# Minibinder mutations against lipoprotein signal peptidase

The target was lipoprotein signal peptidase from Petrotogaceae.

Target sequence: MDWLIPIILFLDQITKVLAREYLIGKNIEIIGDYITLTYVTNTGMAFGMLKGHSFYLGLVSTIIVTIIYIYRKIYMNNNKSLLFDIATVFIIGGAMGNLYDRIRFEYVVDMFSVKYFSVFNVADSFVTIGGILLAIYFIKKERNYTWKKTSW

Starting binder sequence: PLQIFRKIIYKKFYFKLKKRLEKKEKKLKKKKKKGGKKDSDDEDELEEAIKQAKEGLKVLEIIMFATPVLTA

Structure prediction before any mutation:
Amino acid sequence: MDWLIPIILFLDQITKVLAREYLIGKNIEIIGDYITLTYVTNTGMAFGMLKGHSFYLGLVSTIIVTIIYIYRKIYMNNNKSLLFDIATVFIIGGAMGNLYDRIRFEYVVDMFSVKYFSVFNVADSFVTIGGILLAIYFIKKERNYTWKKTSW
Amino acid sequence: PLQIFRKIIYKKFYFKLKKRLEKKEKKLKKKKKKGGKKDSDDEDELEEAIKQAKEGLKVLEIIMFATPVLTA
Repeated sequence: MDWLIPIILFLDQITKVLAREYLIGKNIEIIGDYITLTYVTNTGMAFGMLKGHSFYLGLVSTIIVTIIYIYRKIYMNNNKSLLFDIATVFIIGGAMGNLYDRIRFEYVVDMFSVKYFSVFNVADSFVTIGGILLAIYFIKKERNYTWKKTSW
Repeated sequence: PLQIFRKIIYKKFYFKLKKRLEKKEKKLKKKKKKGGKKDSDDEDELEEAIKQAKEGLKVLEIIMFATPVLTA
């Protein structure tokens, strides 16, 4: 499902454009002050590490995404699974949205603010969900292989 | 932060799979001590399950390491 990667990238980039156009200087409450829409730029990694090094983080992310894509292709030649397919596509598509911002603008746009957590964007959501799906895949594969209930 | 939330979730999956791997490695060691060459199909299945668990642990380690870099 490689065709989903450009769609995820496009969706992420559109939400960032809309945030830049409509959310600057605003804090739109969705669920009280717990979940809000805002406009925040981020020049570093999570936890504020490597602030001001966004371009280098974009280059490192490009290398990581390339490695993940190659692994996905090699792995799927021998292990066909929709769950693995979707999980890796989500990780790659989301990661490309953030690495594009880092290389082009030297910052990443975040628009979803959650009280007591952090701000994040559509790309972060896809990477996180994709990572969880991939973890579920390997736990299910280990379980199913051991009991031979399915070939999945 | 969101990264702490991700770490907690990925840690739970990681240790769950690691516990299962350790259990299977102990089971394989017991089967080899019994001289189970007569039952090599069970050993092959267990060895493949161990291989799959090890691959899953490597992937989870990579995800935990890469996520802070791939996300904002």

All structures and effects on binding were computed, and none has been tested experimentally.

## 1. Glu48Met

Glu48, in the binder's second helix, lay against target Tyr145. With methionine there, predicted affinity was essentially unchanged, and the starting design was retained. Met48 found no stable partner, suggesting that the original contact contributed little.

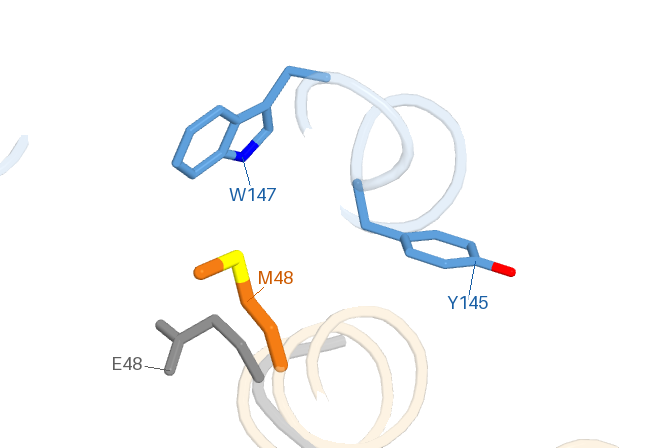
Glu48Met near target Tyr145 and Trp147, with the old side chain gray, the new one orange and target residues blue. In every panel, a dashed line is a polar contact in that particular model; the text goes by what most predictions agree on, which may be fewer bonds.

## 2. Glu48Leu, Glu55Trp and Ala72Leu

Besides Glu48, this design replaced Glu55, which hydrogen-bonded to target Tyr71, and the terminal Ala72, which sat against target Asn42 and Val108. Predicted binding was weaker than for the starting design. The binder could not be placed reliably, leaving the cause unresolved.

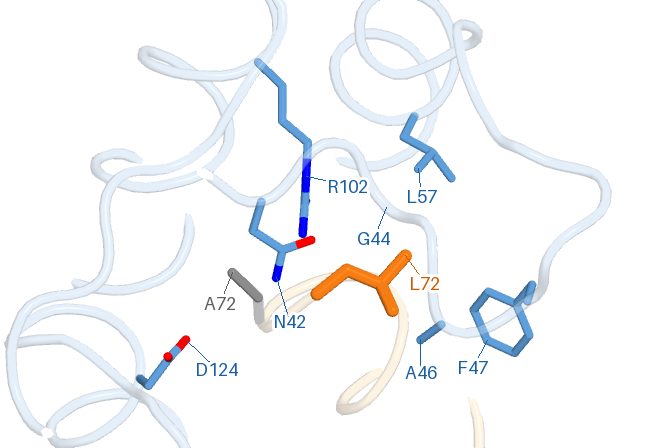
Ala72Leu with target residues including Asn42, Arg102 and Asp124.

## 3. Glu45Asp, Leu60Met and Leu70Ser

In the second helix, Glu45 grazed target Tyr145, Leu60 met target Ala135, and Leu70 nestled among target Ser61, Ile64 and Ala95. The modelled interaction became much weaker, with no dependable binding mode. Serine may have left the largely nonpolar site around position 70 unfilled, although the other mutations could have contributed.

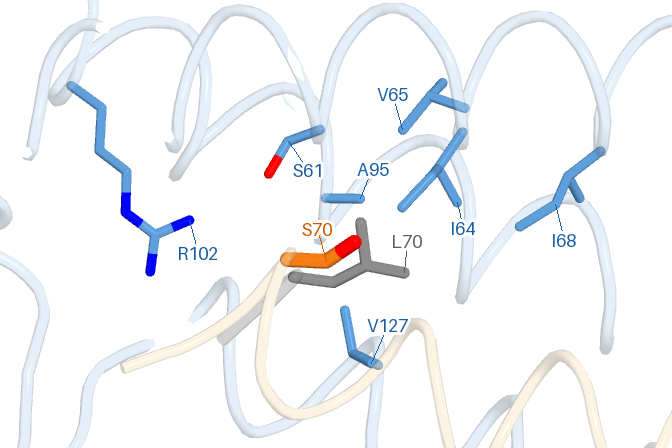
Leu70Ser with target residues including Ser61, Ile64 and Ala95.

## 4. Ile4Leu and Leu70Phe

Ile4, in the first helix, rested on target Phe47, while Leu70 occupied the site beside target Ile64. Predicted affinity stayed about level, and neither mutation was kept. Leu4 only brushed Phe47, whereas Phe70 additionally reached target Val65, Ile68, Ile91 and Val127. The site apparently had room for a larger hydrophobic group.

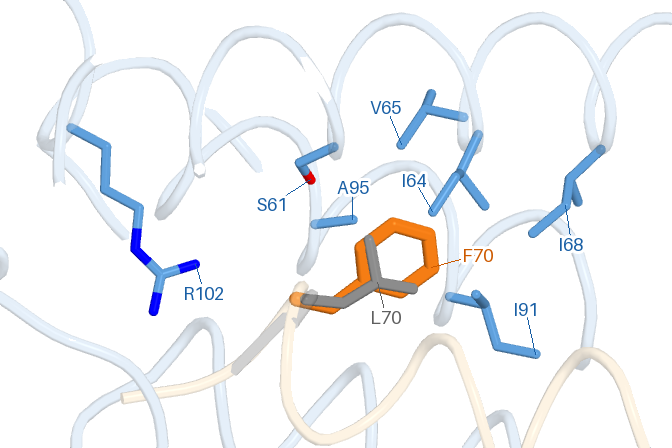
Leu70Phe with target residues including Ile64, Val65, Ile68 and Ile91.

## 5. Pro1Ile, Ile9Leu and Glu48Met

The binder's Pro1 lightly touched target Phe117, Ile9 contacted target Ile132, and Glu48 met target Tyr145. Predicted affinity was lower than for the starting design, and the binder's placement was uncertain. Since Glu48Met alone had been neutral, the mutations at positions 1 and 9 were the likelier causes.

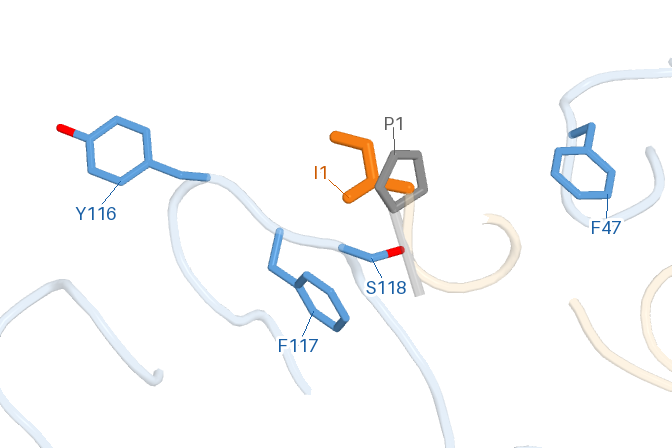
Pro1Ile near target Phe47, Tyr116, Phe117 and Ser118.

## 6. Val69Met and Ala72Asn

Near the binder's C-terminus, Val69 contacted target Met45 and Ile64, and the Ala72 backbone hydrogen-bonded to target Asn42 and Asp124. Predicted binding hardly changed, so the starting design stayed. Met69 retained Ile64 but not Met45, and Asn72 hydrogen-bonded to target Asn42 and Asp110. A polar terminal residue evidently fitted, though the pair brought no net gain.

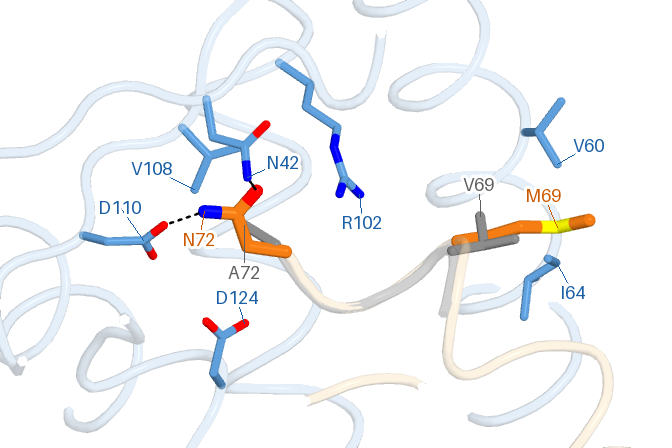
Ala72Asn and Val69Met with target residues including Asn42, Ile64 and Asp110.

## 7. Val69Ala and Leu70Glu

Both original binder side chains leaned on target Ile64. These mutations were expected to reduce affinity sharply, and no credible complex emerged. Alanine offers less packing surface and a carboxylate is costly to bury, so either could have undermined this hydrophobic contact.

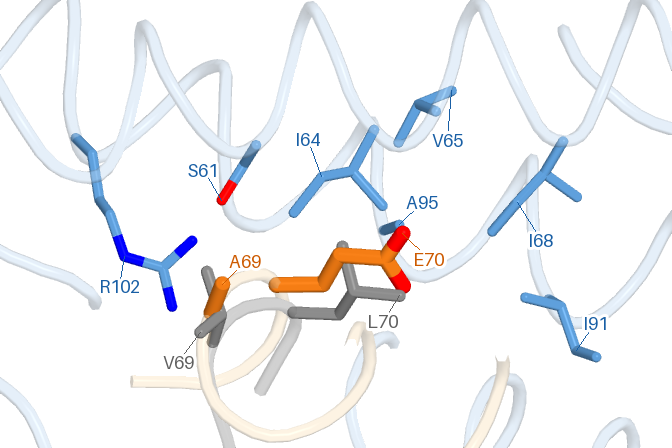
Leu70Glu and Val69Ala with target residues including Ile64, Ile91 and Ala95.

## 8. Gln52Asn and Ala72Ser

Gln52, in the second helix, lay against target Lys141, and Ala72 against target Asn42 and Val108. Predicted binding was stronger, making this the best design so far and the basis for further mutations. Asn52 kept the Lys141 contact, while Ser72 gave up Asn42 and hydrogen-bonded to target Asp110 and Asp124. A small hydroxyl plausibly suited this acidic site, but its effect was not separated from that of Asn52.

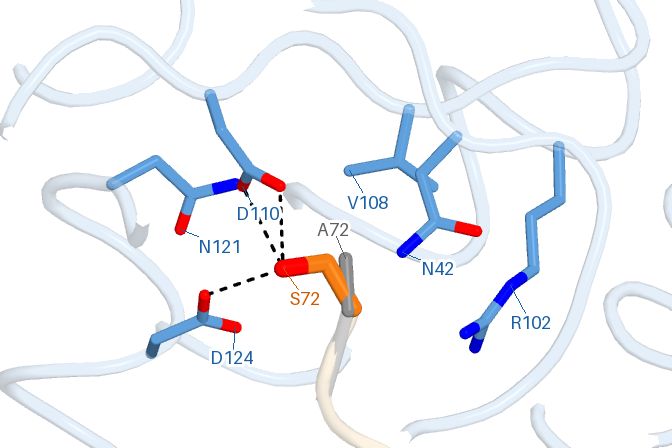
Ala72Ser with target residues including Val108, Asp110 and Asp124.

## 9. Glu45Asp, Leu46Ala and Pro68Ala

Binder Glu45 and the Leu46 backbone engaged target Tyr145, while Pro68 skimmed target Met45, Ala46 and Arg102. Predicted affinity was far lower than for the best design so far. Asp45 and Ala46 no longer held Tyr145, and Ala68 remained peripheral. Binder Tyr10 also lost its hydrogen bond to the target Thr128 backbone, hinting at a disturbance that spread to the first helix.

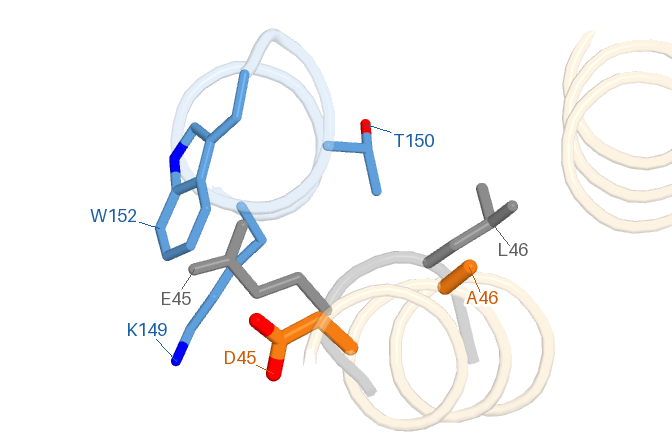
Glu45Asp and Leu46Ala near target Lys149, Thr150 and Trp152, with the old binder superimposed on the new pose.

## 10. Lys27Glu

Lys27, in the first helix, had no persistent contact with the target. Reversing its charge left the modelled interaction much the same, and the mutation was not kept. Glu27 likewise had no partner, consistent with a position outside the interface.

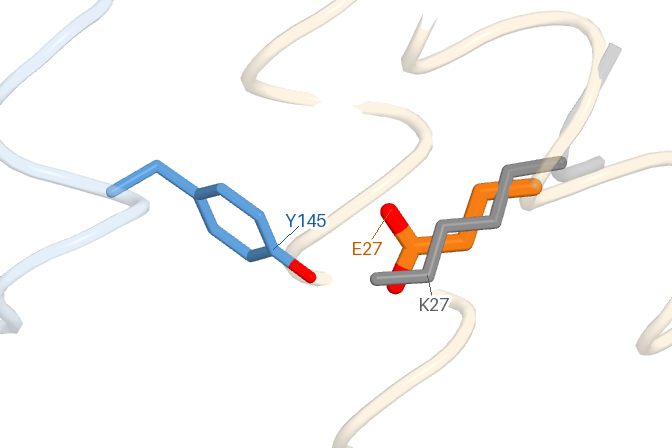
Lys27Glu shown with target Tyr145.

## 11. Glu55Leu and Thr71His

Glu55 hydrogen-bonded to target Tyr71 and touched Tyr75, while Thr71, in the binder's tail, sat against target Asp124 and Val127. The modelled interaction became weaker. Leu55 contacted target Tyr75 and Phe138 but could not preserve the hydrogen bond. His71 bonded to Asp124 and reached target Thr128, where binder Arg6 lost packing and Tyr10 lost its hydrogen bond. Crowding there, or the missing tyrosine bond, may have outweighed the new contacts.

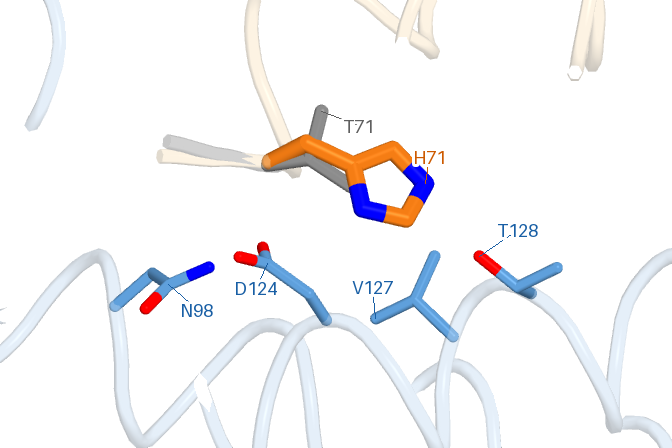
Thr71His with target Asn98, Asp124, Val127 and Thr128.

## 12. Pro1Phe, Leu2Pro and Asn52Met

In the best design so far, Pro1 touched target Phe47 and Phe117, Leu2 touched target Phe117 and Phe120, and Asn52 met target Lys141. The combination was expected to reduce affinity. Phe1 lost Phe47, Pro2 exchanged Phe120 for target Ser118, and Met52 added target Tyr145. Poorer coverage of the target's aromatic patch was one possible explanation.

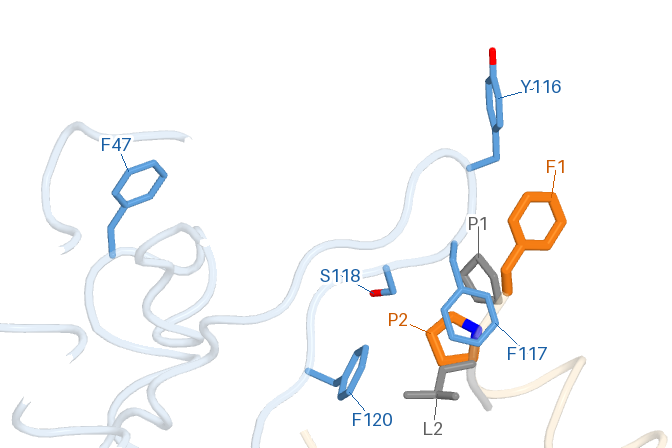
Leu2Pro and Pro1Phe with target residues including Phe47, Phe117 and Phe120.

## 13. Leu2Phe and Glu45Pro

Binder Leu2 rested on target Phe117 and Phe120, and Glu45 on target Tyr145. Predicted affinity showed no clear change, and the design was set aside. Both replacements preserved these contacts, with Phe2 extending to target Ser118 and Thr128. The aromatic patch seemed to accept either leucine or phenylalanine.

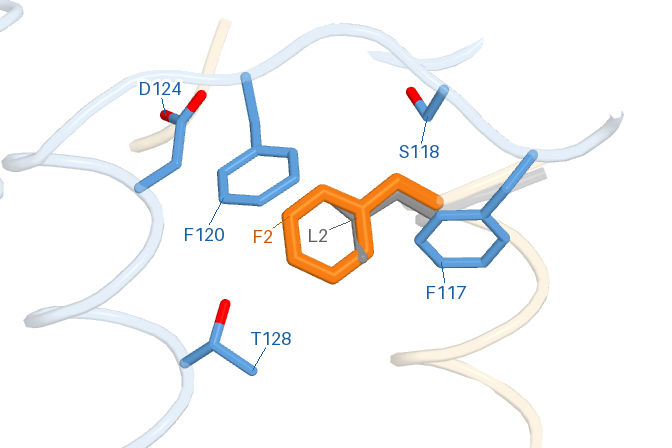
Leu2Phe with target residues including Phe117, Phe120 and Thr128.

## 14. Ala49Arg, Glu55Tyr and Ile63Thr

Along the second helix, Ala49 touched target Tyr145, Glu55 bonded to target Tyr71, and Ile63 met target Leu134. Predicted binding was weaker. The binder shifted: Arg49 had no lasting partner, Tyr55 lay against target Tyr71, Ile74 and Tyr75 without the hydrogen bond, and Thr63 moved to target Ile91. The shift probably also explained why binder Leu2, Phe5 and Ile9 lost hydrophobic contacts.

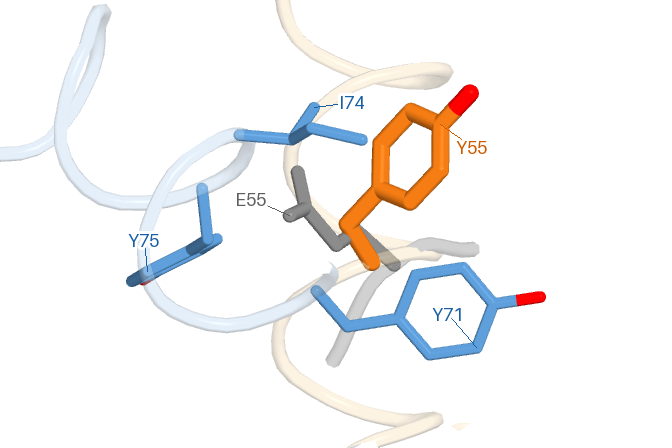
Glu55Tyr with target Tyr71, Ile74 and Tyr75, with the old binder superimposed on the new pose.

## 15. Pro1Ser

The binder's N-terminal proline lay against target Phe47 and Phe117. With serine, predicted affinity was higher, and this became the best design so far. Ser1 replaced the packing with a backbone-to-backbone hydrogen bond to Phe117. Removing the ring may have freed the terminus to pair with this target strand. Isoleucine and phenylalanine, tried only alongside other mutations, had shown no such benefit.

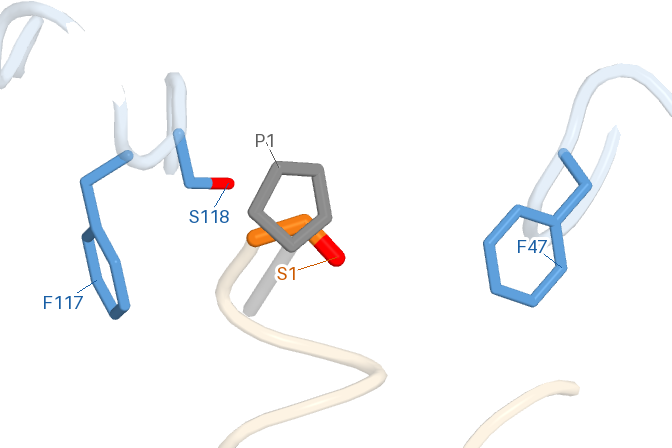
Pro1Ser with target Phe47, Phe117 and Ser118.

## 16. Arg6Ile, Asn52Val and Leu60Lys

Binder Arg6 hydrogen-bonded to target Thr128, Asn52 touched target Lys141, and Leu60 contacted target Ala135. Predicted affinity dropped steeply, and the model gave no trustworthy placement. Isoleucine could not supply arginine's hydrogen bond, and lysine would bring charge to a nonpolar helix face, so several causes were plausible.

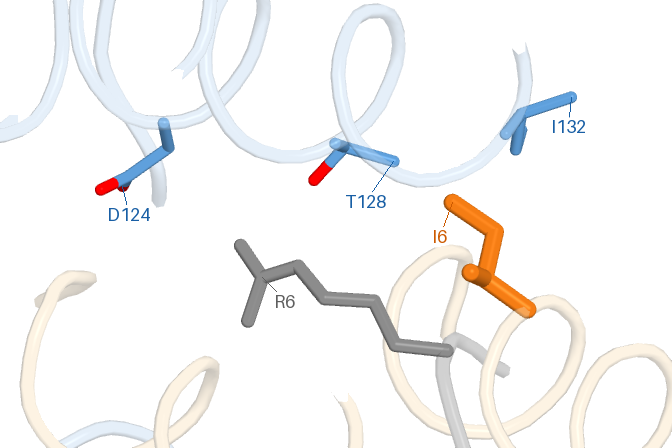
Arg6Ile with target Asp124, Thr128 and Ile132.

## 17. Gln3Phe, Phe13Leu and Asn52Leu

Gln3 touched target Ala46, Phe13 spanned target Ala135, Ile136 and Ile139 from the first helix, and Asn52 met target Lys141. Predicted binding was much weaker. Phe3 found no regular partner, Leu13 lost Ile136, and Leu52 added target Tyr145. Reduced hydrophobic coverage at position 13 may have mattered, but these modest contact changes did not fully explain the decline.

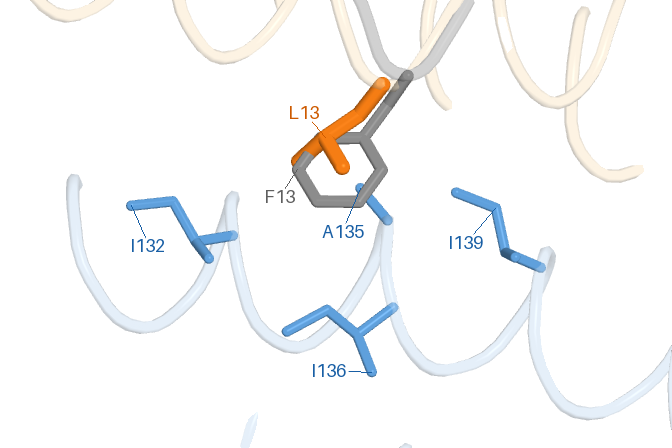
Phe13Leu with target Ile132, Ala135, Ile136 and Ile139.

## 18. Arg20Trp, Leu70Glu and Thr71Trp

Arg20, in the first helix, formed a salt bridge with target Glu142. Leu70 filled the site beside target Ile64, and Thr71 adjoined target Asp124 and Val127. The modelled interaction became far weaker, without a well-defined complex. Glutamate at position 70 again accompanied a large loss, although removing the salt bridge and enlarging position 71 could also have been costly.

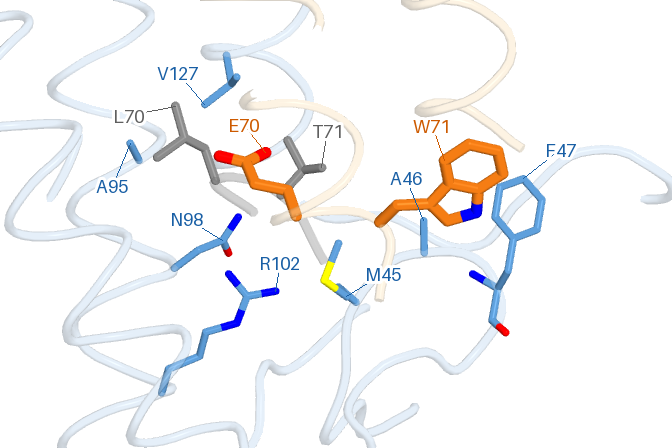
Leu70Glu and Thr71Trp near target Ala95, Asn98, Arg102 and Val127, with the variant superimposed on the earlier design's pose.

## 19. Lys24Arg, Glu45Asn and Asn52Thr

Lys24, in the first helix, formed a salt bridge with target Glu142, while Glu45 grazed target Asn144 and Asn52 touched target Lys141. These mutations were expected to enhance affinity over the best design so far, and all were kept. Arg24 preserved the salt bridge and added hydrogen bonds to the Glu142 backbone and target Thr146. Thr52 contacted both Lys141 and Glu142, and Asn45 stayed marginal. Arginine's broader hydrogen-bonding group offered a likely, though not isolated, explanation.

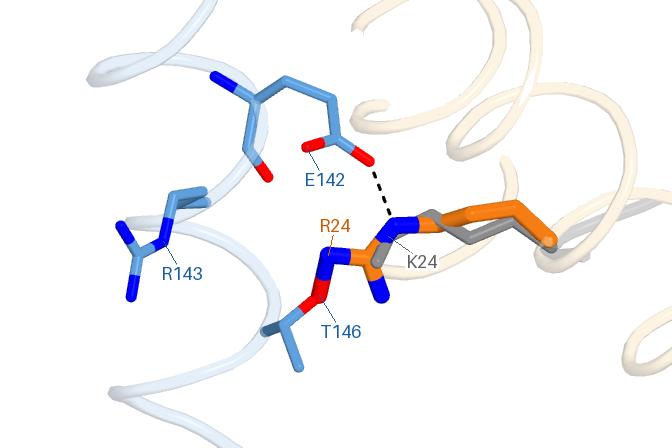
Lys24Arg with target Glu142, Arg143 and Thr146.

## Final design and target preferences

Design 19 was the best overall, with much stronger predicted binding than the starting design and a confidently modelled interface. It carried Pro1Ser, Lys24Arg, Glu45Asn, Gln52Thr and Ala72Ser.

Final binder sequence: SLQIFRKIIYKKFYFKLKKRLEKREKKLKKKKKKGGKKDSDDEDNLEEAIKTAKEGLKVLEIIMFATPVLTS

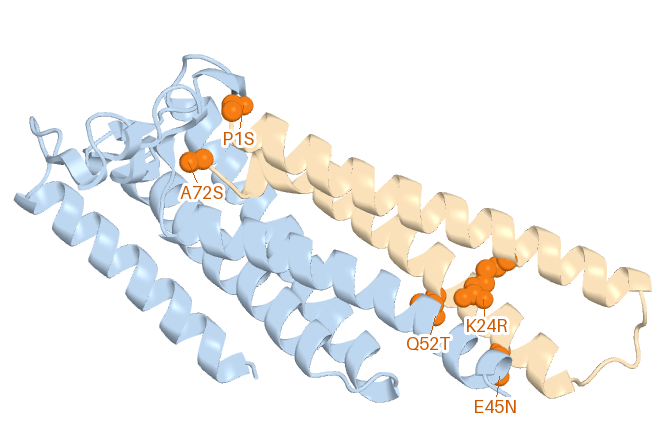
The final complex, with the target pale blue, the binder pale orange and side chains differing from the start as orange spheres.

The predictions favored a hydrophobic core: leucine or phenylalanine at binder position 70 beside target Ile64 and Ala95, and at position 2 against target Phe117 and Phe120. Binder Ile9, Phe13, Val59, Leu60 and Ile63 covered the target helix from Ile132 to Phe138 and Ile139.

Around that core, they favored well-placed polar groups. Binder Ser1 paired with the target Phe117 backbone, Arg6 and Tyr10 with target Thr128, Arg20 and Arg24 with target Glu142, Glu55 with target Tyr71, and Ser72 with target Asp110 and Asp124. Short polar residues appeared to suit position 52. Only the benefit of Ser1 was shown in isolation.

The predictions argued against serine or glutamate at binder position 70, charge at position 60, hydrophobic replacements at positions 52 and 55, bulky rings at position 71 and aspartate at position 45, although each was tested only in combination.